# Substitutions in an antibody Fv modelled against a cupin domain

The target is a Cupin type-2 domain-containing protein.

Target sequence: MHTARVGTGTRRRAPVPNGPTAEVLVPAGAFEQVAVLHVELPPGAALPEHDHGASQIALIPVAGTVELGHDGKSRTLSAGSVAHIATGERVTLANPGTEPASLMVVASPPEFAGRLESWPEA

Starting Fv: VH: EVQLQQSGAELVRPGASVKLSCTASGFTITDFSIHWVKQRPEQGLEWIGRIIPRVGLTRYAPKFQDKATITADTSSNTAYLQLSSLTSEDTAVYYCTRDDGFPFNALGYWGQGTTLTVSS VL: DIQMTQTTSSLSASLGDRVTISCRASQDISLTLNWYQQKPDGTVKLLIYYTSNLYSGVPSRFSGSGSGTDYSLTISNLEQEDIATYFCQQDKKFPFTFGGGTKVEIK

The two are predicted to dock like this:
């Protein structure tokens, strides 16, 4: 069993202007099927259209709202919602609001989480 | 050390098919996306398409949709590019690449290239 | 498809020069622009991703800038090893597309 708390690990910022930050809560490992990250989107933050390599994603809002775009359409998500992003699906993610948004992100397979290690510390 | 080792030069006749290979070392291809890029002599680079080997999911540029087939063999850590109905327009160097960048699709590692010559 | 244009196909410069290579997209690509170096032997390397981020191991004399449809790569102090062809590429949407390349030579 593994437990983790937001704020105890290294927080890194996506290399885009006003980028989201992430902290790995459940890291990738040889015996694990999933990784879990905490992601915070400052007001006005956005990621360009992207996929997640070989991983599927469960995107779970915890606080605030985000806009998730797919195929030219977008949805607003908030606490109580979940989005599943299949392998190879390209999405945009943004916080167009005035308050920070907080998400838990589950990736499977977990190797996706290791790619964030190249991001600068926040 | 991450490397993509490509198969050797090919000389083939018009109308034939060819299958080019790209073997990865230093990483497992099921953890990444593999792309193929074409370069004709004295010309720019053209993106052919990509595969996500874990699930066999492909995407092609429209002009290669009926020309190229991208596959992978996860047990040999190898991706393949098959080209059909070859013409002189297919004479080029072909590169395999690894997509390295979340949240970007930058092509961080490149194979050495395979020269294909289509000649009658 | 998004067309990428590098209007300068070749240029010559002296060692130590500041060299700027331009790239234009046919529509807004929102900073999703990468730069690659192809050496004369055919070796290709990623230099810059997302307009201005230096890829690991790339010398700091390389920098990228731009927005919207207009982007550039700058070599602040040209060295002998920088003789190469430089390609821009957009990754905003499929199909990914490259510029025609700009060949840099030492005069």
């Amino acid at each position: 069993m593994h437990t983790a708390r937001v704020g105890t690990g290294t927080r890194r910022r996506a290399p885009v202007p006003n980028g989201p930050t992430a902290e790995v809560l459940v890291p990738a490992g040889a015996f694990e099927q999933v990784a879990v990250l905490h992601v915070e989107l400052p007001p006005g933050a956005a990621l360009p259209e992207h996929d997640h390599g070989a991983s599927q994603i469960a995107l779970i809002p915890v606080a605030g709202t985000v806009e998730l775009g797919h195929d030219g359409k977008s949805r607003t998500l908030s606490a109580g919602s979940v989005a599943h992003i299949a392998t190879g699906e390209r999405v945009t993610l943004a916080n167009p609001g005035t308050e920070p948004a907080s998400l838990m992100v589950v990736a499977s397979p977990p190797e996706f989480a290791g790619r964030l290690e190249s991001w600068p510390e926040a | 050390e991450v490397q993509l080792q490509q198969s050797g030069a090919e000389l083939v006749r018009p109308g034939a098919s060819v299958k080019l290979s790209c073997t990865a070392s230093g990483f497992t291809i099921t953890d990444f996306s593999i792309h193929w890029v074409k370069q004709r002599p004295e010309q720019g680079l053209e993106w052919i398409g990509r595969i996500i080997p874990r699930v066999g999911l492909t995407r092609y540029a429209p002009k290669f949709q009926d020309k190229a087939t991208i596959t992978a063999d996860t047990s040999s850590n190898t991706a393949y590019l098959q080209l059909s109905s070859l013409t002189s327009e297919d004479t080029a160097v072909y590169y395999c690449t690894r997509d390295d960048g979340f949240p970007f699709n930058a092509l961080g590692y490149w194979g050495q290239g395979t020269t294909l010559t289509v000649s009658s | 498809d998004i067309q990428m244009t590098q209007t300068t196909s070749s240029l010559s410069a002296s060692l130590g020069d500041r060299v700027t290579i331009s790239c234009r997209a046919s529509q807004d690509i929102s900073l999703t622009l990468n730069w690659y170096q192809q050496k004369p032997d055919g070796t290709v390397k990623l230099l810059i991703y997302y307009t201005s981020n230096l890829y690991s191991g790339v010398p700091s004399r390389f920098s990228g800038s731009g927005s919207g449809t207009d982007y550039s790569l700058t070599i602040s102090n040209l060295e002998q090893e920088d003789i190469a062809t430089y390609f821009c590429q957009q990754d905003k949407k499929f199909p990914f597309t490259f510029g025609g390349g700009t060949k840099v030579e030492i005069k």

All structures here are computed, and every effect on binding is inferred from those models rather than measured.

## CDR-H3 and the neighbouring light-chain loops

There is reason to expect that H:Phe102Leu + H:Asn105Tyr + L:Thr32Asp + L:Tyr50Arg makes binding much weaker than in the starting design, which remains the baseline. (H: and L: mark the binder's heavy and light chains, target residues have no prefix, and numbering is sequential along each chain.) Originally, H:Phe102 sits among His50, His52, Phe112, Leu116 and Trp119, and H:Asn105 hydrogen-bonds to Arg90. L:Thr32 rests against Pro48, and L:Tyr50 against Val16 and Pro48. The variant cannot be placed reliably on the target, so no substitution can be singled out.

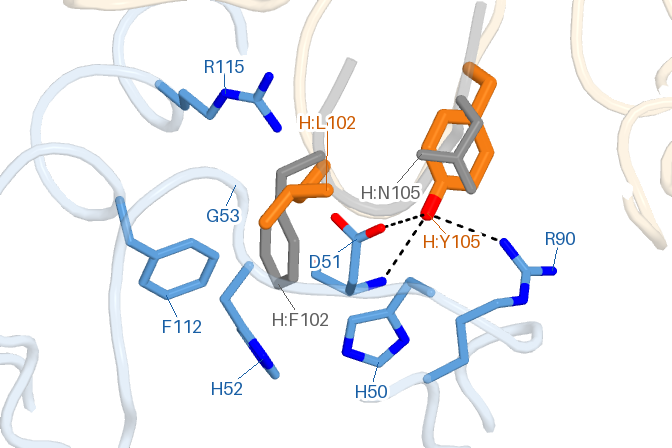
H:Phe102Leu and H:Asn105Tyr near target His50, His52, Arg90 and Phe112, with old side chains gray, new ones orange and target residues blue. Throughout, dashed lines are the polar contacts of just the one model drawn; the text goes by what most predictions agree on, which may be fewer bonds.

Adding H:Asp99Glu should make binding tighter, and the variant becomes the baseline. The aspartate in CDR-H3 has no persistent partner, while the longer glutamate approaches the similarly charged Asp51. H:Pro103 gains contact with Pro48, but H:Val55, L:Leu31 and L:Thr32 lose their packing. These contacts do not readily explain the gain.

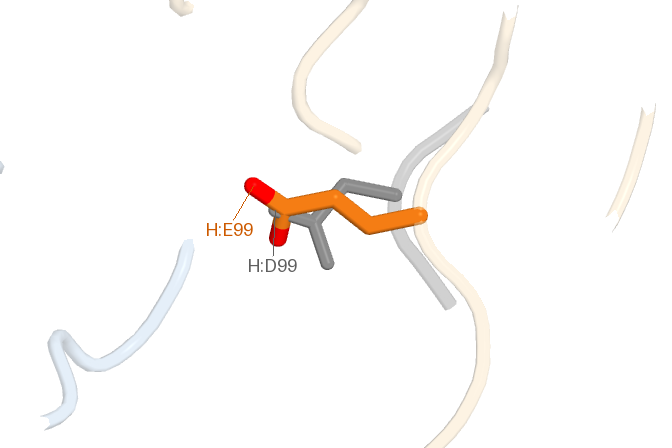
H:Asp99Glu, with no target residue near enough to be drawn.

The predicted effect of L:Tyr50Thr on binding, judged against the baseline, is a reduction, and it is not kept. The CDR-L2 tyrosine lies against Val16 and Pro48, whereas threonine only grazes Pro15 and Val16. A broad ring probably covers this nonpolar patch in a way that a short side chain cannot.

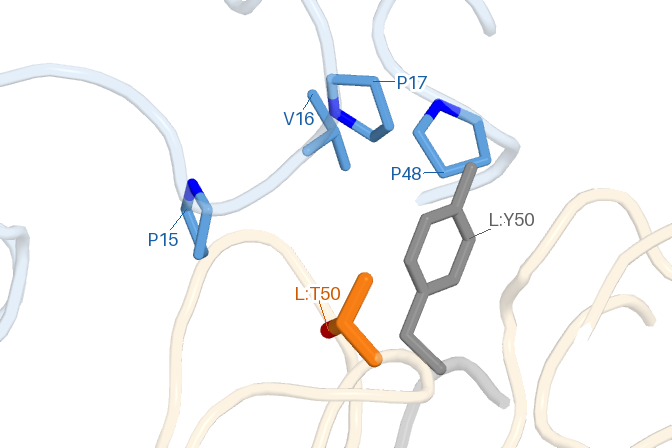
L:Tyr50Thr with target Pro15, Val16, Pro17 and Pro48.

## CDR-H2, CDR-L3 and the centre of the interface

There is reason to expect that H:Arg54Glu strengthens binding, and it joins the baseline. The CDR-H2 arginine contacts Ala54 and Pro109 and forms a salt bridge with Glu111; the glutamate keeps only Ala54. Elsewhere, H:Leu57 replaces H:Ile52 against Thr87, H:Pro103 gains Leu47, and L:Lys92 forms a salt bridge with Glu49. H:Glu99 also leaves the vicinity of Asp51. The benefit may therefore come from the way the whole interface resettles.

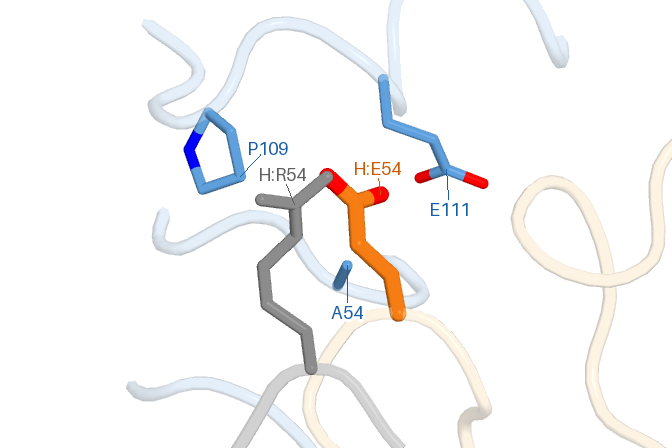
H:Arg54Glu with target Ala54, Pro109 and Glu111.

Adding L:Asp91Ser should make binding far weaker, so the aspartate stays. Both residues hydrogen-bond to Arg90 through their CDR-L3 backbone. Although L:Asn53 gains a bond to the Pro15 backbone, the salt bridge from L:Lys92 to Glu49 disappears and H:Glu99 again nears Asp51. The acidic side chain may help organise the loop or complement Arg90 at a distance.

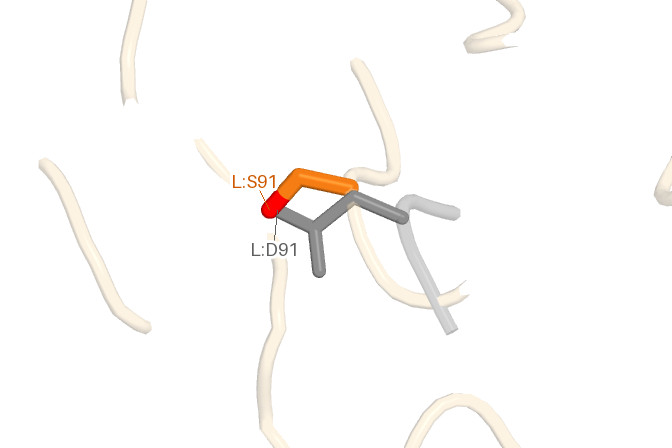
L:Asp91Ser, with no target residue near enough to be drawn.

The computed effect of H:Pro103Ser is a large reduction in binding, and the baseline is unchanged. Proline nestles against Leu47, Pro48 and Trp119, while serine merely brushes Pro15. H:Phe102 loses His50, Phe112 and Leu116 and gains Ser118, and H:Phe104 moves onto Leu47 and His50. Proline probably supplies both nonpolar surface and a rigid backbone that positions the flanking rings.

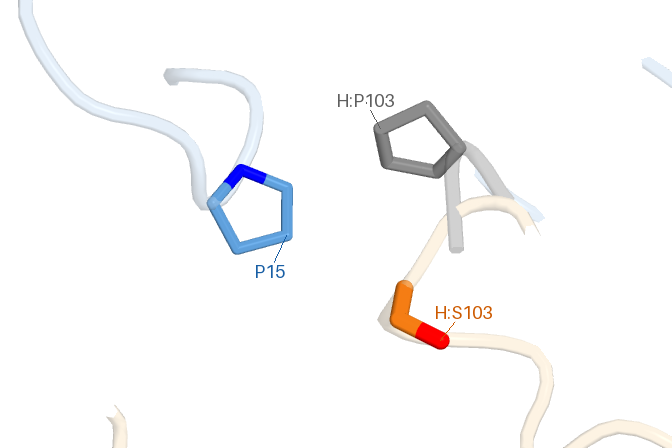
H:Pro103Ser with target Pro15, the old binder laid onto the new pose.

There is reason to expect that H:Gly101Glu + H:Asn105Ser + L:Thr32Asn + L:Lys93Ser makes binding stronger, and all four are carried forward. Where H:Gly101 has no regular partner, glutamate touches and hydrogen-bonds to Ser118. H:Ser105 preserves the asparagine's hydrogen bond to Arg90. L:Asn32 replaces glancing contact with Pro48 and Glu49 by a hydrogen bond to the Glu49 backbone, and L:Ser93 gives up the lysine's faint contact with Arg90. The new bonds and the removal of a positive charge near Arg90 could each help, but their contributions cannot be separated.

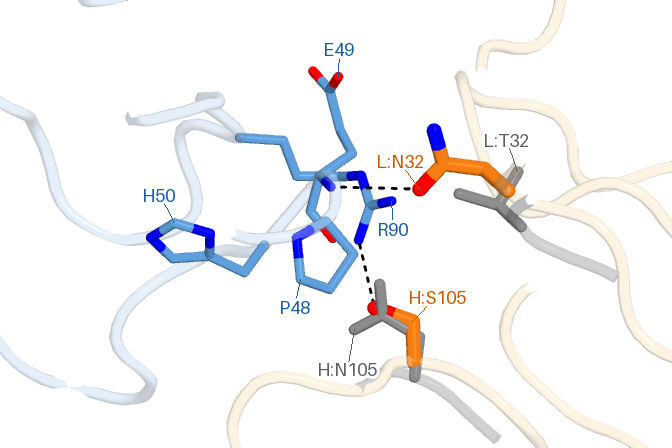
H:Asn105Ser and L:Thr32Asn with target Pro48, Glu49, His50 and Arg90.

Adding L:Asn32Met should leave binding about the same, and the baseline keeps asparagine. Methionine exchanges the hydrogen bond to the Glu49 backbone for packing against Pro48 and Glu49. This CDR-L1 position appears to accept either kind of contact.

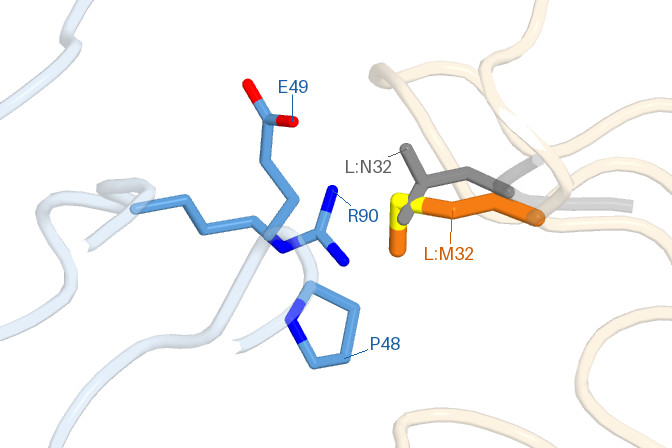
L:Asn32Met with target Pro48, Glu49 and Arg90.

## The aromatic pocket and its surroundings

The modelled effect of H:Ile52Leu + H:Phe102Trp + L:Tyr50Gly + L:Lys92Asn is a steep fall in binding, and none is retained. H:Leu52 keeps the isoleucine's contact with Gly53 but loses Ala54. H:Trp102 stays in the pocket, gaining Leu47 and losing Leu116; it hydrogen-bonds to the Asp51 backbone, while the bond from the phenylalanine's backbone to Trp119 is gone. L:Gly50 abandons Pro48, and L:Asn92 cannot keep the salt bridge with Glu49. Losing the tyrosine ring plausibly contributes, given the threonine result, but tryptophan cannot be judged on its own.

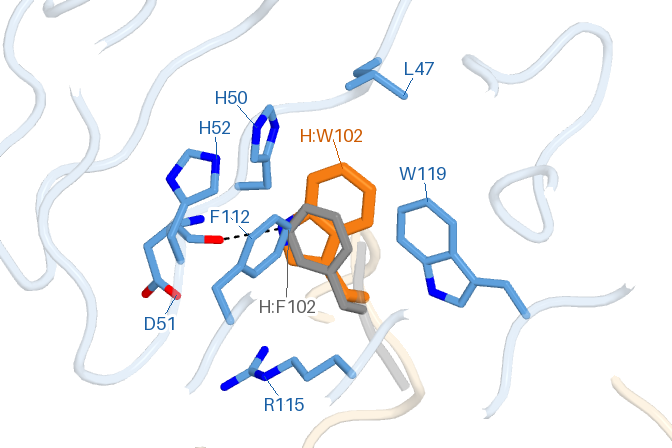
H:Phe102Trp with target Leu47, His50, Asp51, His52, Phe112 and Trp119.

There is reason to expect that L:Ser30Lys makes binding neither stronger nor weaker, and serine is kept. Neither side chain at this CDR-L1 position engages the target consistently, so the added charge apparently has little to act on.

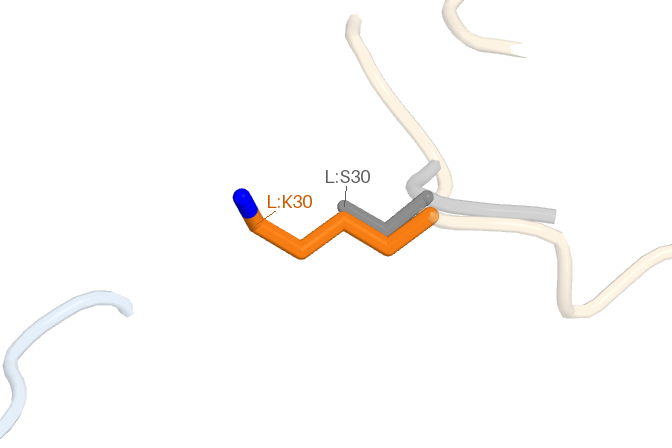
L:Ser30Lys, with no target residue near enough to be drawn.

Adding H:Val55Phe should weaken binding greatly, and the baseline stands. Valine contacts Ala54, and phenylalanine extends further to Pro109 and Glu111. However, H:Glu54 loses Ala54 and H:Leu57 loses Thr87, while Arg115 exchanges its hydrogen bond to the H:Asp31 backbone for one to H:Ser33. The bulky ring seems to win its contacts by displacing the rest of CDR-H2.

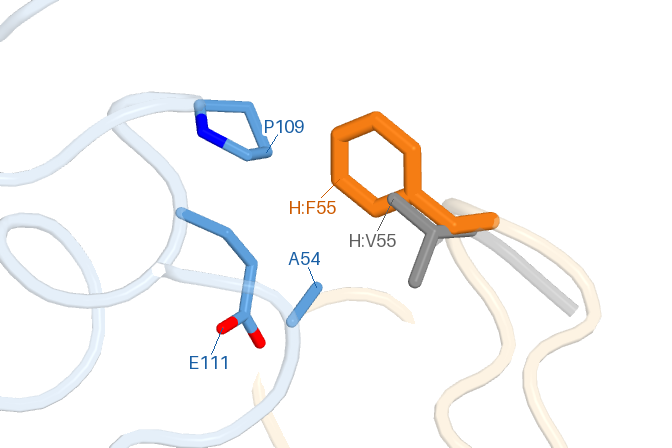
H:Val55Phe with target Ala54, Pro109 and Glu111, the old binder laid onto the new pose.

The predicted effect of H:Phe102Thr is a reduction in binding, so phenylalanine remains. Threonine contacts only Pro15, giving up the entire pocket and the backbone hydrogen bond to Trp119. H:Pro103 also loses Leu47 and Pro48, and a new salt bridge between H:Glu99 and Arg115 does not appear to compensate. A small polar residue is probably unable to anchor the loop among these aromatic and aliphatic side chains.

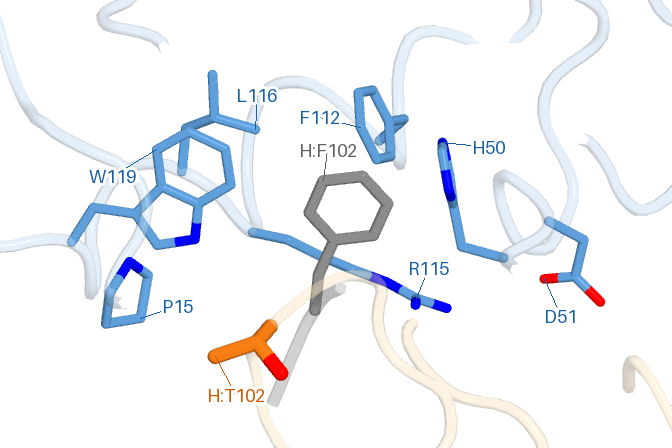
H:Phe102Thr with target Pro15, His50, Phe112, Leu116 and Trp119.

There is reason to expect that H:Ile52Tyr makes binding much weaker, and it is discarded. Isoleucine lies against Gly53 and Ala54. Tyrosine loses Ala54, but contacts Gly53 and Arg115 and hydrogen-bonds to Asp51 and the Gly53 backbone. The added contacts do not explain the loss; the larger, more polar side chain may fit poorly against this loop.

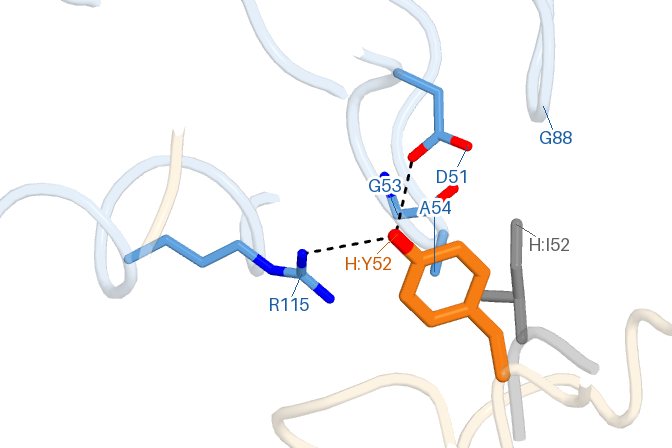
H:Ile52Tyr with target Asp51, Gly53, Ala54 and Arg115.

## The Pro15 loop and Arg90

Adding L:Asn53Leu should make binding tighter, and it enters the baseline. In the preceding baseline, this CDR-L2 asparagine has no lasting contact, whereas leucine lightly touches Pro15 and Pro17. A nonpolar side chain may suit these prolines better, although such light contact is only a partial explanation.

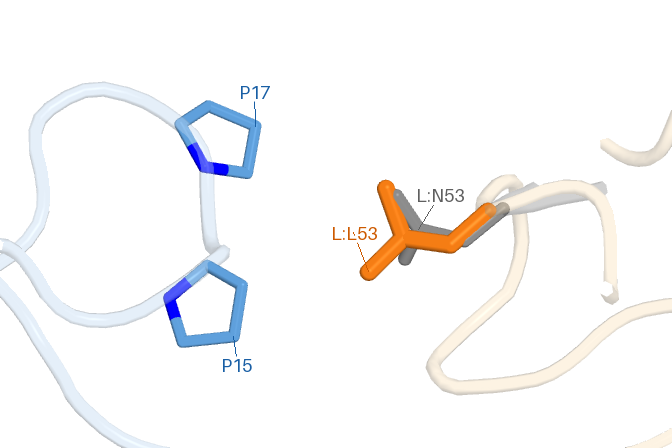
L:Asn53Leu with target Pro15 and Pro17.

The computed effect of H:Ser105Asp is a reduction in binding, and serine is retained. Its hydrogen bond to Arg90 becomes a salt bridge, which might seem an advantage. The cost of removing water from a carboxylate, or of placing it in the region of Glu49 and L:Asp91, may outweigh the attraction.

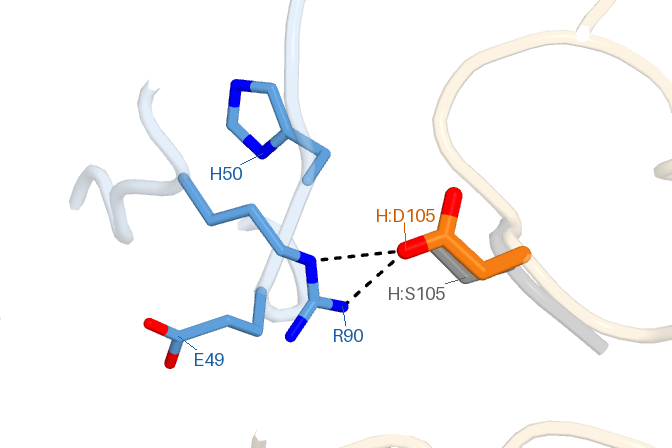
H:Ser105Asp with target Glu49, His50 and Arg90.

## What the target asks of a binder

The best design carries H:Arg54Glu + H:Asp99Glu + H:Gly101Glu + H:Asn105Ser + L:Thr32Asn + L:Lys93Ser + L:Asn53Leu. Its interface is modelled with confidence, and it is predicted to bind far better than the starting Fv.

Final Fv: VH: EVQLQQSGAELVRPGASVKLSCTASGFTITDFSIHWVKQRPEQGLEWIGRIIPEVGLTRYAPKFQDKATITADTSSNTAYLQLSSLTSEDTAVYYCTREDEFPFSALGYWGQGTTLTVSS VL: DIQMTQTTSSLSASLGDRVTISCRASQDISLNLNWYQQKPDGTVKLLIYYTSLLYSGVPSRFSGSGSGTDYSLTISNLEQEDIATYFCQQDKSFPFTFGGGTKVEIK

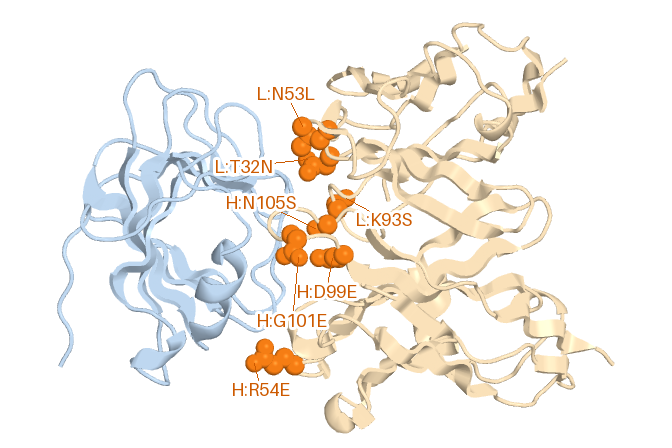
The final complex, with the target pale blue, the binder pale orange and side chains that differ from the start shown as orange spheres.

The predictions favor a nonpolar CDR-H3 core. H:Phe102 fills the pocket between the loop residues His50, His52 and Trp119 and the helical Phe112 and Leu116, with a rigid H:Pro103 beside it. H:Phe104 and L:Tyr50 lay rings across Val16 and Pro48, and leucine is preferred to asparagine at L:53, near Pro15 and Pro17.

Around this core, the models favor a neutral hydrogen-bonding residue at H:105 and aspartate at L:91, both engaging Arg90, which L:Phe94 and L:Phe96 also contact. L:Lys92 pairs with Glu49 and H:Glu101 meets Ser118, though neither is tested alone. In CDR-H2, aliphatic residues at H:52 and H:55 suit the Gly53–Ala54 loop. Glutamate is favored at H:54, despite nearby Glu111, and at H:99, for reasons that remain unclear. L:30 and L:32 tolerate the alternatives tried singly.

The predictions argue against small polar replacements for H:Phe102, H:Pro103, L:Tyr50 or L:Asp91, against aromatic bulk at H:52 or H:55, and against aspartate at H:105. On this target, an extra hydrogen bond or salt bridge is no guarantee of better predicted binding.